The target is a DUF3316 domain-containing protein from Photobacterium.

Target sequence: MKKIFLATLIFLFSSSIFAQNIGNNSDRLGDKQLKTAVMQDKSAAVVAGNNIRDNLDTLNSLELSKKLNIWRNTYNSTKLKNTSMTIDELYAQNGTVSYQAIVNVRYQYTVRESNK

Starting antibody Fv, numbered sequentially along each chain: VH: EVQLLESGGGLVQPGGSLRLSCAASGFTFGSYIMSWVRQAPGKGLEWVSSITSNGKKTYYADSVKGRFTISRDNSKNTLYLQMNSLRAEDTAVYYCARLGYDEELPADYMDVWGQGTTVTVSS VL: QAVLTQPASLSASPGASASLTCTLRSGINVDLNIIYWYQQKPGSPPQYLLRYLSDSPKQQGSGVPSRFSGSKDASANAGILLISGLQSEDEADYYCMIKQGNLYVFGGGTKLTVL

In silico complex, binder last:
Amino acid sequence: MKKIFLATLIFLFSSSIFAQNIGNNSDRLGDKQLKTAVMQDKSAAVVAGNNIRDNLDTLNSLELSKKLNIWRNTYNSTKLKNTSMTIDELYAQNGTVSYQAIVNVRYQYTVRESNK
Amino acid sequence: EVQLLESGGGLVQPGGSLRLSCAASGFTFGSYIMSWVRQAPGKGLEWVSSITSNGKKTYYADSVKGRFTISRDNSKNTLYLQMNSLRAEDTAVYYCARLGYDEELPADYMDVWGQGTTVTVSS
Amino acid sequence: QAVLTQPASLSASPGASASLTCTLRSGINVDLNIIYWYQQKPGSPPQYLLRYLSDSPKQQGSGVPSRFSGSKDASANAGILLISGLQSEDEADYYCMIKQGNLYVFGGGTKLTVL
Repeated sequence: MKKIFLATLIFLFSSSIFAQNIGNNSDRLGDKQLKTAVMQDKSAAVVAGNNIRDNLDTLNSLELSKKLNIWRNTYNSTKLKNTSMTIDELYAQNGTVSYQAIVNVRYQYTVRESNK
Repeated sequence: EVQLLESGGGLVQPGGSLRLSCAASGFTFGSYIMSWVRQAPGKGLEWVSSITSNGKKTYYADSVKGRFTISRDNSKNTLYLQMNSLRAEDTAVYYCARLGYDEELPADYMDVWGQGTTVTVSS
Repeated sequence: QAVLTQPASLSASPGASASLTCTLRSGINVDLNIIYWYQQKPGSPPQYLLRYLSDSPKQQGSGVPSRFSGSKDASANAGILLISGLQSEDEADYYCMIKQGNLYVFGGGTKLTVL
């Protein structure tokens, strides 16, 4: 009677350990800046920055990982979360002004964590 | 030399179907976004559809949504356009176009065009 | 209401200049759009000529002569293709194009006659 009960508990405990090992993934958030070419006109920098955002929307997870230099992610886990854009003004010593758009990309991916 | 060669055009009745093919050579086909652009007789250019390099995303003009399906087989260097429920207004020369990439603006544009294949939809 | 409007035809003399306009619909700002230009000769597919966003950076299709250039007239909300030193081989149809997200829109085209 007592030995049969211990065998049943060991079986149920083994099932719990197996389930824990299956759930070993972690979500990560990241940020990256993508920059346009330097341009004479501010509106041109805005257009080029928006083209970067449009291009990001065409990428699948693998292409996103390559663009964002992510190489520890699980398969197909990289997702675009948000983009925002700022315009930098670049002042040369001769007094000329040029512009560069900075696309701030917020993304999510998963990694497989090692069991501790 | 970069080349695009369309085929599969012909005469078809309204409500019919036709499948166009575009054979690509002289470049790494799987690296490029591809498009179909049409031109009705005596009319201007109309963009029809585009497909991403790996085939995972597709885009359509409103005039063809739900009737046309763009696809590609990168192992055969071939672009396709399946045209269903054809109408008289679909009569045109259909061009296959490759999208080049301008890294400085980062934008795509039709940089190489095929010779076209003619589709006539008539009773 | 057409997204892009081009005059149906234009004539100019050899050696002169032609200015081909591409007017964007109200609500689409020419300053926020790249204007792409294509040439189509009779019996041939279109060919890419150039695009214009601003004077820098410049980009032209392979083999396109420098006498082809782009500009904008912000007060008219229009892109402009300028062809200087017109030659008889410049007689063709010219199309402008813009990108709307990941979609494309062509103008109706202008037939340029060189007389």

All structures and binding changes described here are computational predictions, not experimental observations.

## Step 1

Light-chain G101I replaces a CDR-L3 glycine that only grazes target D54. The variant ranks far worse than its parent, the starting design, and is dropped. No reliable pose is obtained, but a branched, nonpolar side chain may be ill suited to a loop position beside an acidic residue.

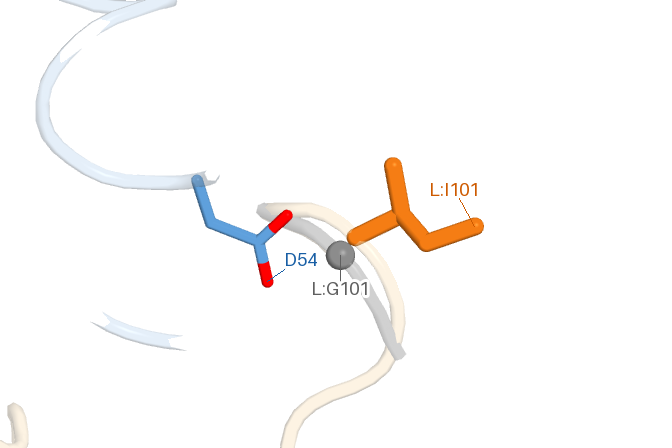
Light-chain G101I is overlaid on the parent pose near target D54, with the old residue gray, the new one orange and the target blue. These views use one predicted model apiece and draw its polar contacts as dashes; the text goes by what most predictions agree on, which may be fewer bonds.

## Step 2

Heavy-chain K57D and L105I are combined with light-chain S56N. In the parent, the lysine hydrogen-bonds to the backbone of target D57, the leucine brushes target M39 and A48, and the serine brushes M39. The set is computed to be strongly unfavorable and is discarded. Its binding mode is uncertain. Swapping a hydrogen-bond donor for a carboxylate near an acidic target residue could be costly, though no replacement is isolated.

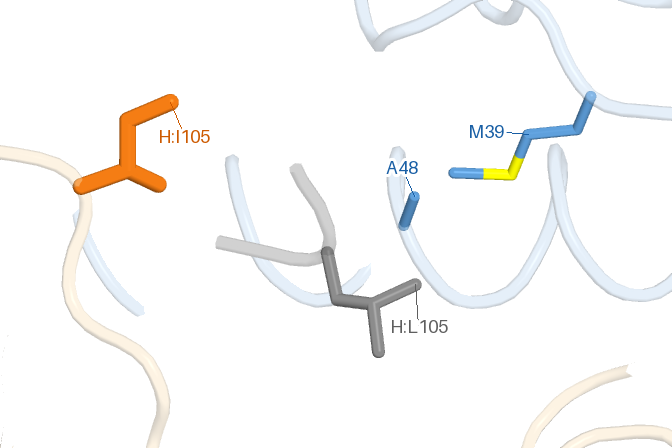
Heavy-chain L105I is overlaid on the parent pose beside target M39 and A48.

## Step 3

Light-chain S54F alters a CDR-L2 serine that rests against target D41. The replacement is predicted to diminish binding sharply, so the parent stays. The variant cannot be placed with confidence; a large nonpolar ring probably fits poorly so close to the aspartate.

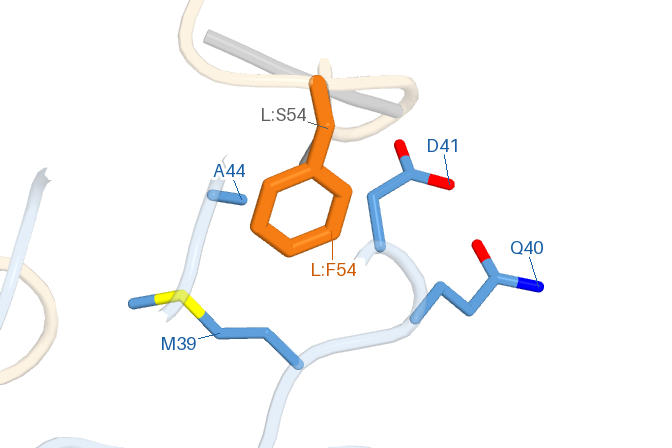
Light-chain S54F is overlaid on the parent pose with target M39, Q40, D41 and A44.

## Step 4

Light-chain G101R returns to the glycine at the edge of target D54. The variant ranks about level with the parent and is not kept. Arginine also makes only glancing contact, while the pose shifts and light-chain N102 loses its hydrogen bond to the target D54 backbone. The added charge apparently finds no firm partner.

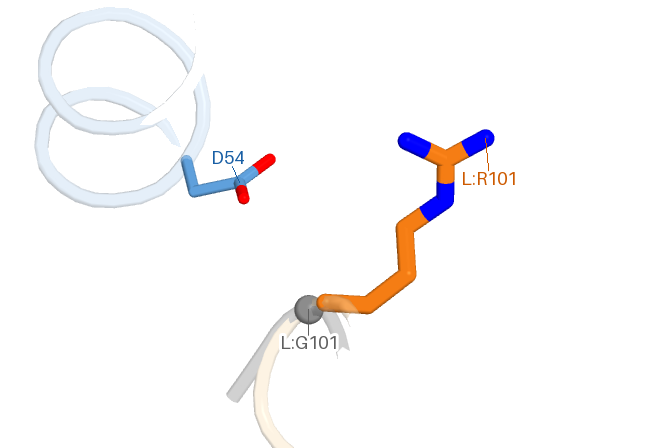
Light-chain G101R is shown beside target D54.

## Step 5

Light-chain P57Y replaces a CDR-L2 proline that has no persistent target contact. It is predicted to boost binding greatly, and the variant becomes the parent. The tyrosine lies against target F5, M39, Q40, D41 and A44 and hydrogen-bonds to the Q40 backbone.

The pose also moves. Heavy-chain P106 trades target I52 for N51, light-chain L32 trades target V47 for V46, and the backbone of light-chain D31 loses its bond to target S43. The gain likely arises because tyrosine covers a broad, partly nonpolar patch while also satisfying a backbone polar group.

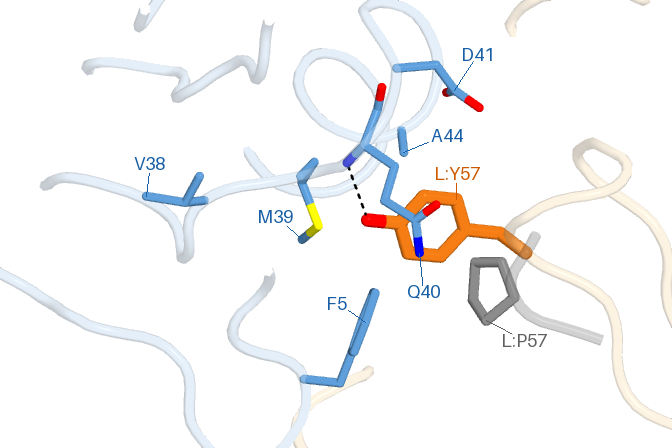
Light-chain P57Y is shown with target F5, M39, Q40, D41 and A44, with the earlier binder overlaid on the new pose.

## Step 6

Light-chain G101R is made in the new parent, where the glycine still grazes target D54. Predicted binding is essentially unchanged, and glycine stays. This time the arginine forms a salt bridge with that aspartate. The cost of desolvating the charges and ordering a long side chain may cancel the attraction.

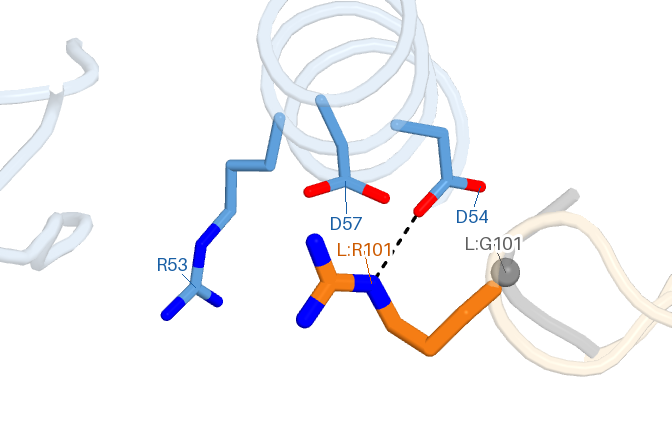
Light-chain G101R appears with target R53, D54 and D57.

## Step 7

Heavy-chain P106Y changes the CDR-H3 proline that sits against target N51. The replacement is computed to be favorable and is carried forward. The tyrosine contacts target T36, A48 and I52, and its backbone hydrogen-bonds to target N55. The backbone of neighboring heavy-chain L105 gains a bond to target N51. The ring plausibly buries nonpolar helix surface, while removing proline may free the loop to align its backbone with the asparagines.

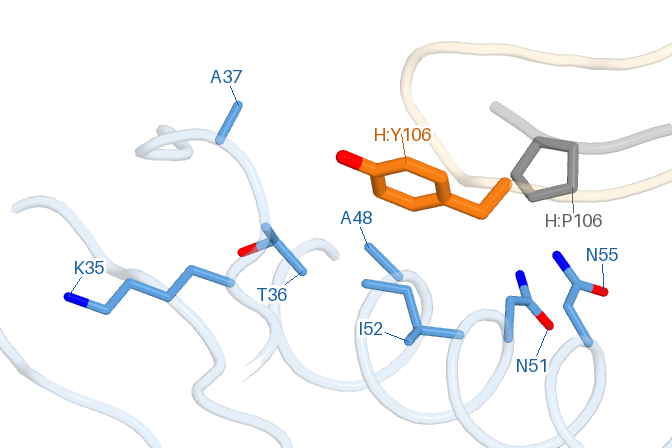
Heavy-chain P106Y is shown among target T36, A37, A48, N51, I52 and N55.

## Step 8

Heavy-chain L105Q replaces the leucine whose backbone now bonds to target N51. This variant ranks far worse and is set aside. The glutamine holds no lasting contact, and the backbone of heavy-chain Y106 switches from target N55 to N51. Leucine may therefore help position CDR-H3 in a way that a polar side chain cannot.

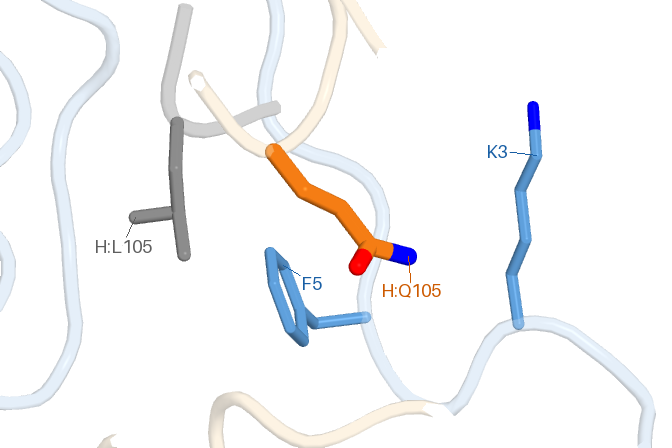
Heavy-chain L105Q is shown with target K3 and F5, with the parent overlaid on the new pose.

## Step 9

Heavy-chain N54E and A107N accompany light-chain G101N. Beforehand, the CDR-H2 asparagine hydrogen-bonds to target E63, while the alanine and glycine lightly touch target N51 and D54, respectively. The combination is computed to be roughly neutral and is not adopted. Heavy-chain E54 puts a negative charge near target E63, heavy-chain N107 settles against target N51, and light-chain N101 remains peripheral. Added packing may offset repulsion, or each effect may simply be small.

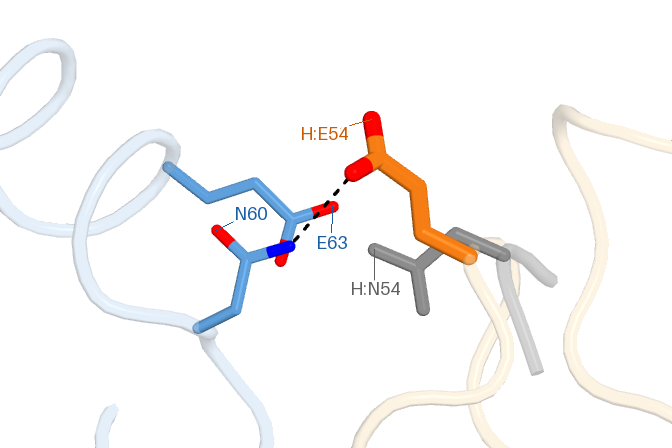
Heavy-chain N54E appears beside target N60 and E63.

## Step 10

Heavy-chain N54D and D108Y are made together with light-chain S56N. In the parent, the asparagine bonds to target E63, the aspartate skims target N55, and the serine contacts and hydrogen-bonds to target Q40. The variant ranks better, and all three replacements enter the parent.

Heavy-chain D54 bonds to target N60, although it lies near the like-charged E63. Heavy-chain Y108 leans on target N55, and light-chain N56 keeps contact with target Q40 while bonding to D41. Elsewhere, heavy-chain T52 meets target T58, and light-chain K99 gains a hydrogen bond to target N51 and a salt bridge to target D54. These additions presumably outweigh the repulsion, but no single replacement can be credited.

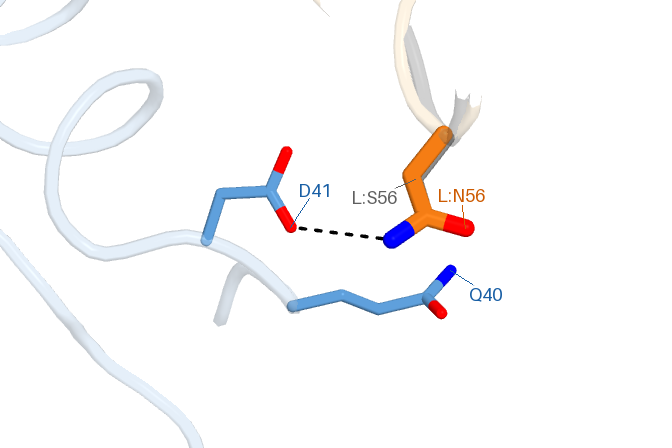
Light-chain S56N is shown with target Q40 and D41.

## Step 11

Heavy-chain T52K, D54N and A107T alter residues that respectively rest on target T58, bond to N60 and graze N51. Little change in binding is predicted, so the parent stands. The lysine bonds to the target T58 backbone and forms a salt bridge with E63, the asparagine also bonds to E63, and the new threonine meets N51. However, heavy-chain K57 loses its contacts with target D57, T58 and L59, suggesting that one lysine merely takes over from another.

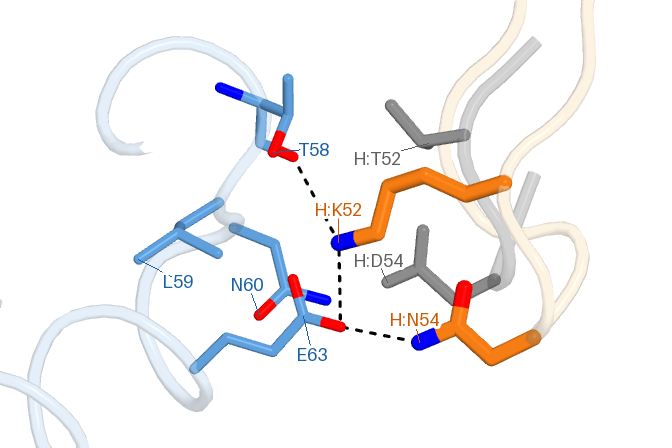
Heavy-chain T52K and D54N appear with target T58, L59, N60 and E63.

## Step 12

Heavy-chain D54N and K56Y are joined by light-chain N56S. The outgoing aspartate bonds to target N60, the lysine has no stable contact, and the light-chain asparagine engages target Q40 and D41. The variant ranks alongside the parent and is not retained. Heavy-chain Y56 covers target L59 and N60, heavy-chain N54 bonds to target E63, and light-chain S56 bonds to target Q40. Heavy-chain K57 loses its bond to the target L59 backbone, so gains and losses may balance.

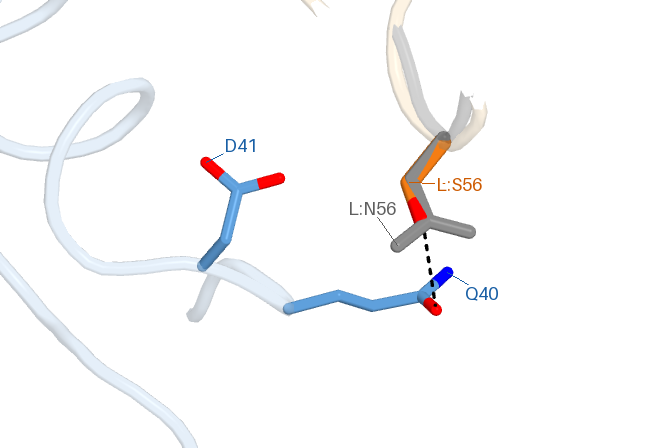
Light-chain N56S is shown beside target Q40 and D41.

## Step 13

Heavy-chain T52K and D54N recur, now with heavy-chain Y101F. The parent residues contact target T58, N60 and, marginally, N55. The computed effect is about neutral, leaving the parent in place. The lysine again engages target T58 and E63, the asparagine bonds to E63, and the phenylalanine stays marginal. Heavy-chain Y59 and L105 gain contacts with target T58 and A44, respectively, but heavy-chain K57 and Y106 lose their bonds to the target backbone. Interactions again seem to be redistributed with no net benefit.

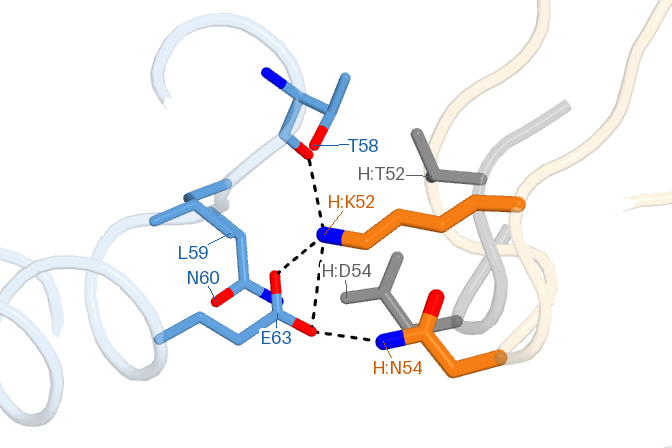
Heavy-chain T52K and D54N are shown near target T58, L59, N60 and E63.

## Step 14

Light-chain S54Y, N56K and N102Y are combined. In the parent, the first two positions hydrogen-bond to target D41, and the third bonds to the backbone of target D54. The set is predicted to diminish binding and is rejected. Light-chain Y54 rests on target D41, light-chain K56 bonds to target Q40, and light-chain Y102 spreads over target D54, D57 and T58, bonding to D57. Light-chain Y57 loses its packing against target Q40 and D41. Crowding in CDR-L2 and the lost bonds to D41 are plausible causes, consistent with step 3, though the replacements are not separated.

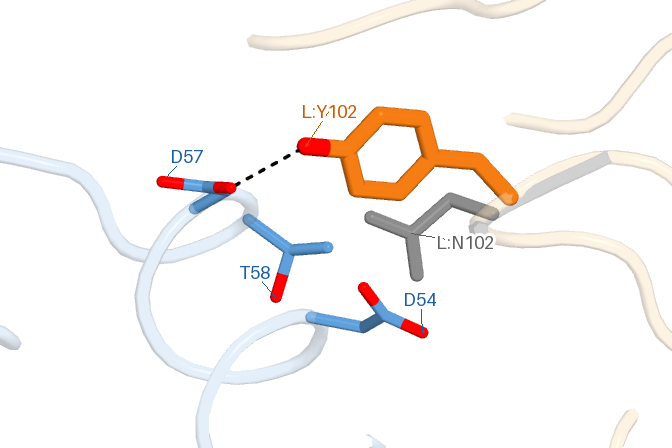
Light-chain N102Y appears with target D54, D57 and T58.

## Resulting design and target preferences

The best design overall is the step 10 variant, which ranks far better than the start and has a confidently predicted interface. It carries heavy-chain N54D, P106Y and D108Y and light-chain S56N and P57Y.

Final sequence: VH: EVQLLESGGGLVQPGGSLRLSCAASGFTFGSYIMSWVRQAPGKGLEWVSSITSDGKKTYYADSVKGRFTISRDNSKNTLYLQMNSLRAEDTAVYYCARLGYDEELYAYYMDVWGQGTTVTVSS VL: QAVLTQPASLSASPGASASLTCTLRSGINVDLNIIYWYQQKPGSPPQYLLRYLSDNYKQQGSGVPSRFSGSKDASANAGILLISGLQSEDEADYYCMIKQGNLYVFGGGTKLTVL

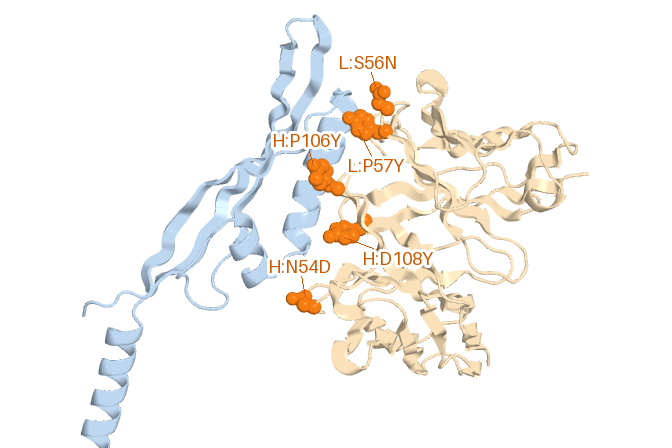
The final complex is shown with the target pale blue, the binder pale orange and the side chains that differ from the start as orange spheres.

The predictions most clearly favor tyrosine at light-chain 57, over target M39 to D41 and A44, and at heavy-chain 106, against target T36, A48 and I52. Nonpolar light-chain L32, I34 and L53 cover the target helix from S43 to V47. Around these, the modelled interface uses small polar residues at light-chain 54 and 56 for target D41, light-chain K99 and N102 for target D54, and heavy-chain K57 for the target backbone at D57 and L59. Heavy-chain Y108 adds contact with target N55, although its support comes only from a combined step.

The predictions disfavor an aromatic ring at light-chain 54, isoleucine at light-chain 101, glutamine in place of heavy-chain L105 and, less certainly, an acid at heavy-chain 57. Further salt bridges to target D54 or E63 bring no clear computed advantage in the variants tried.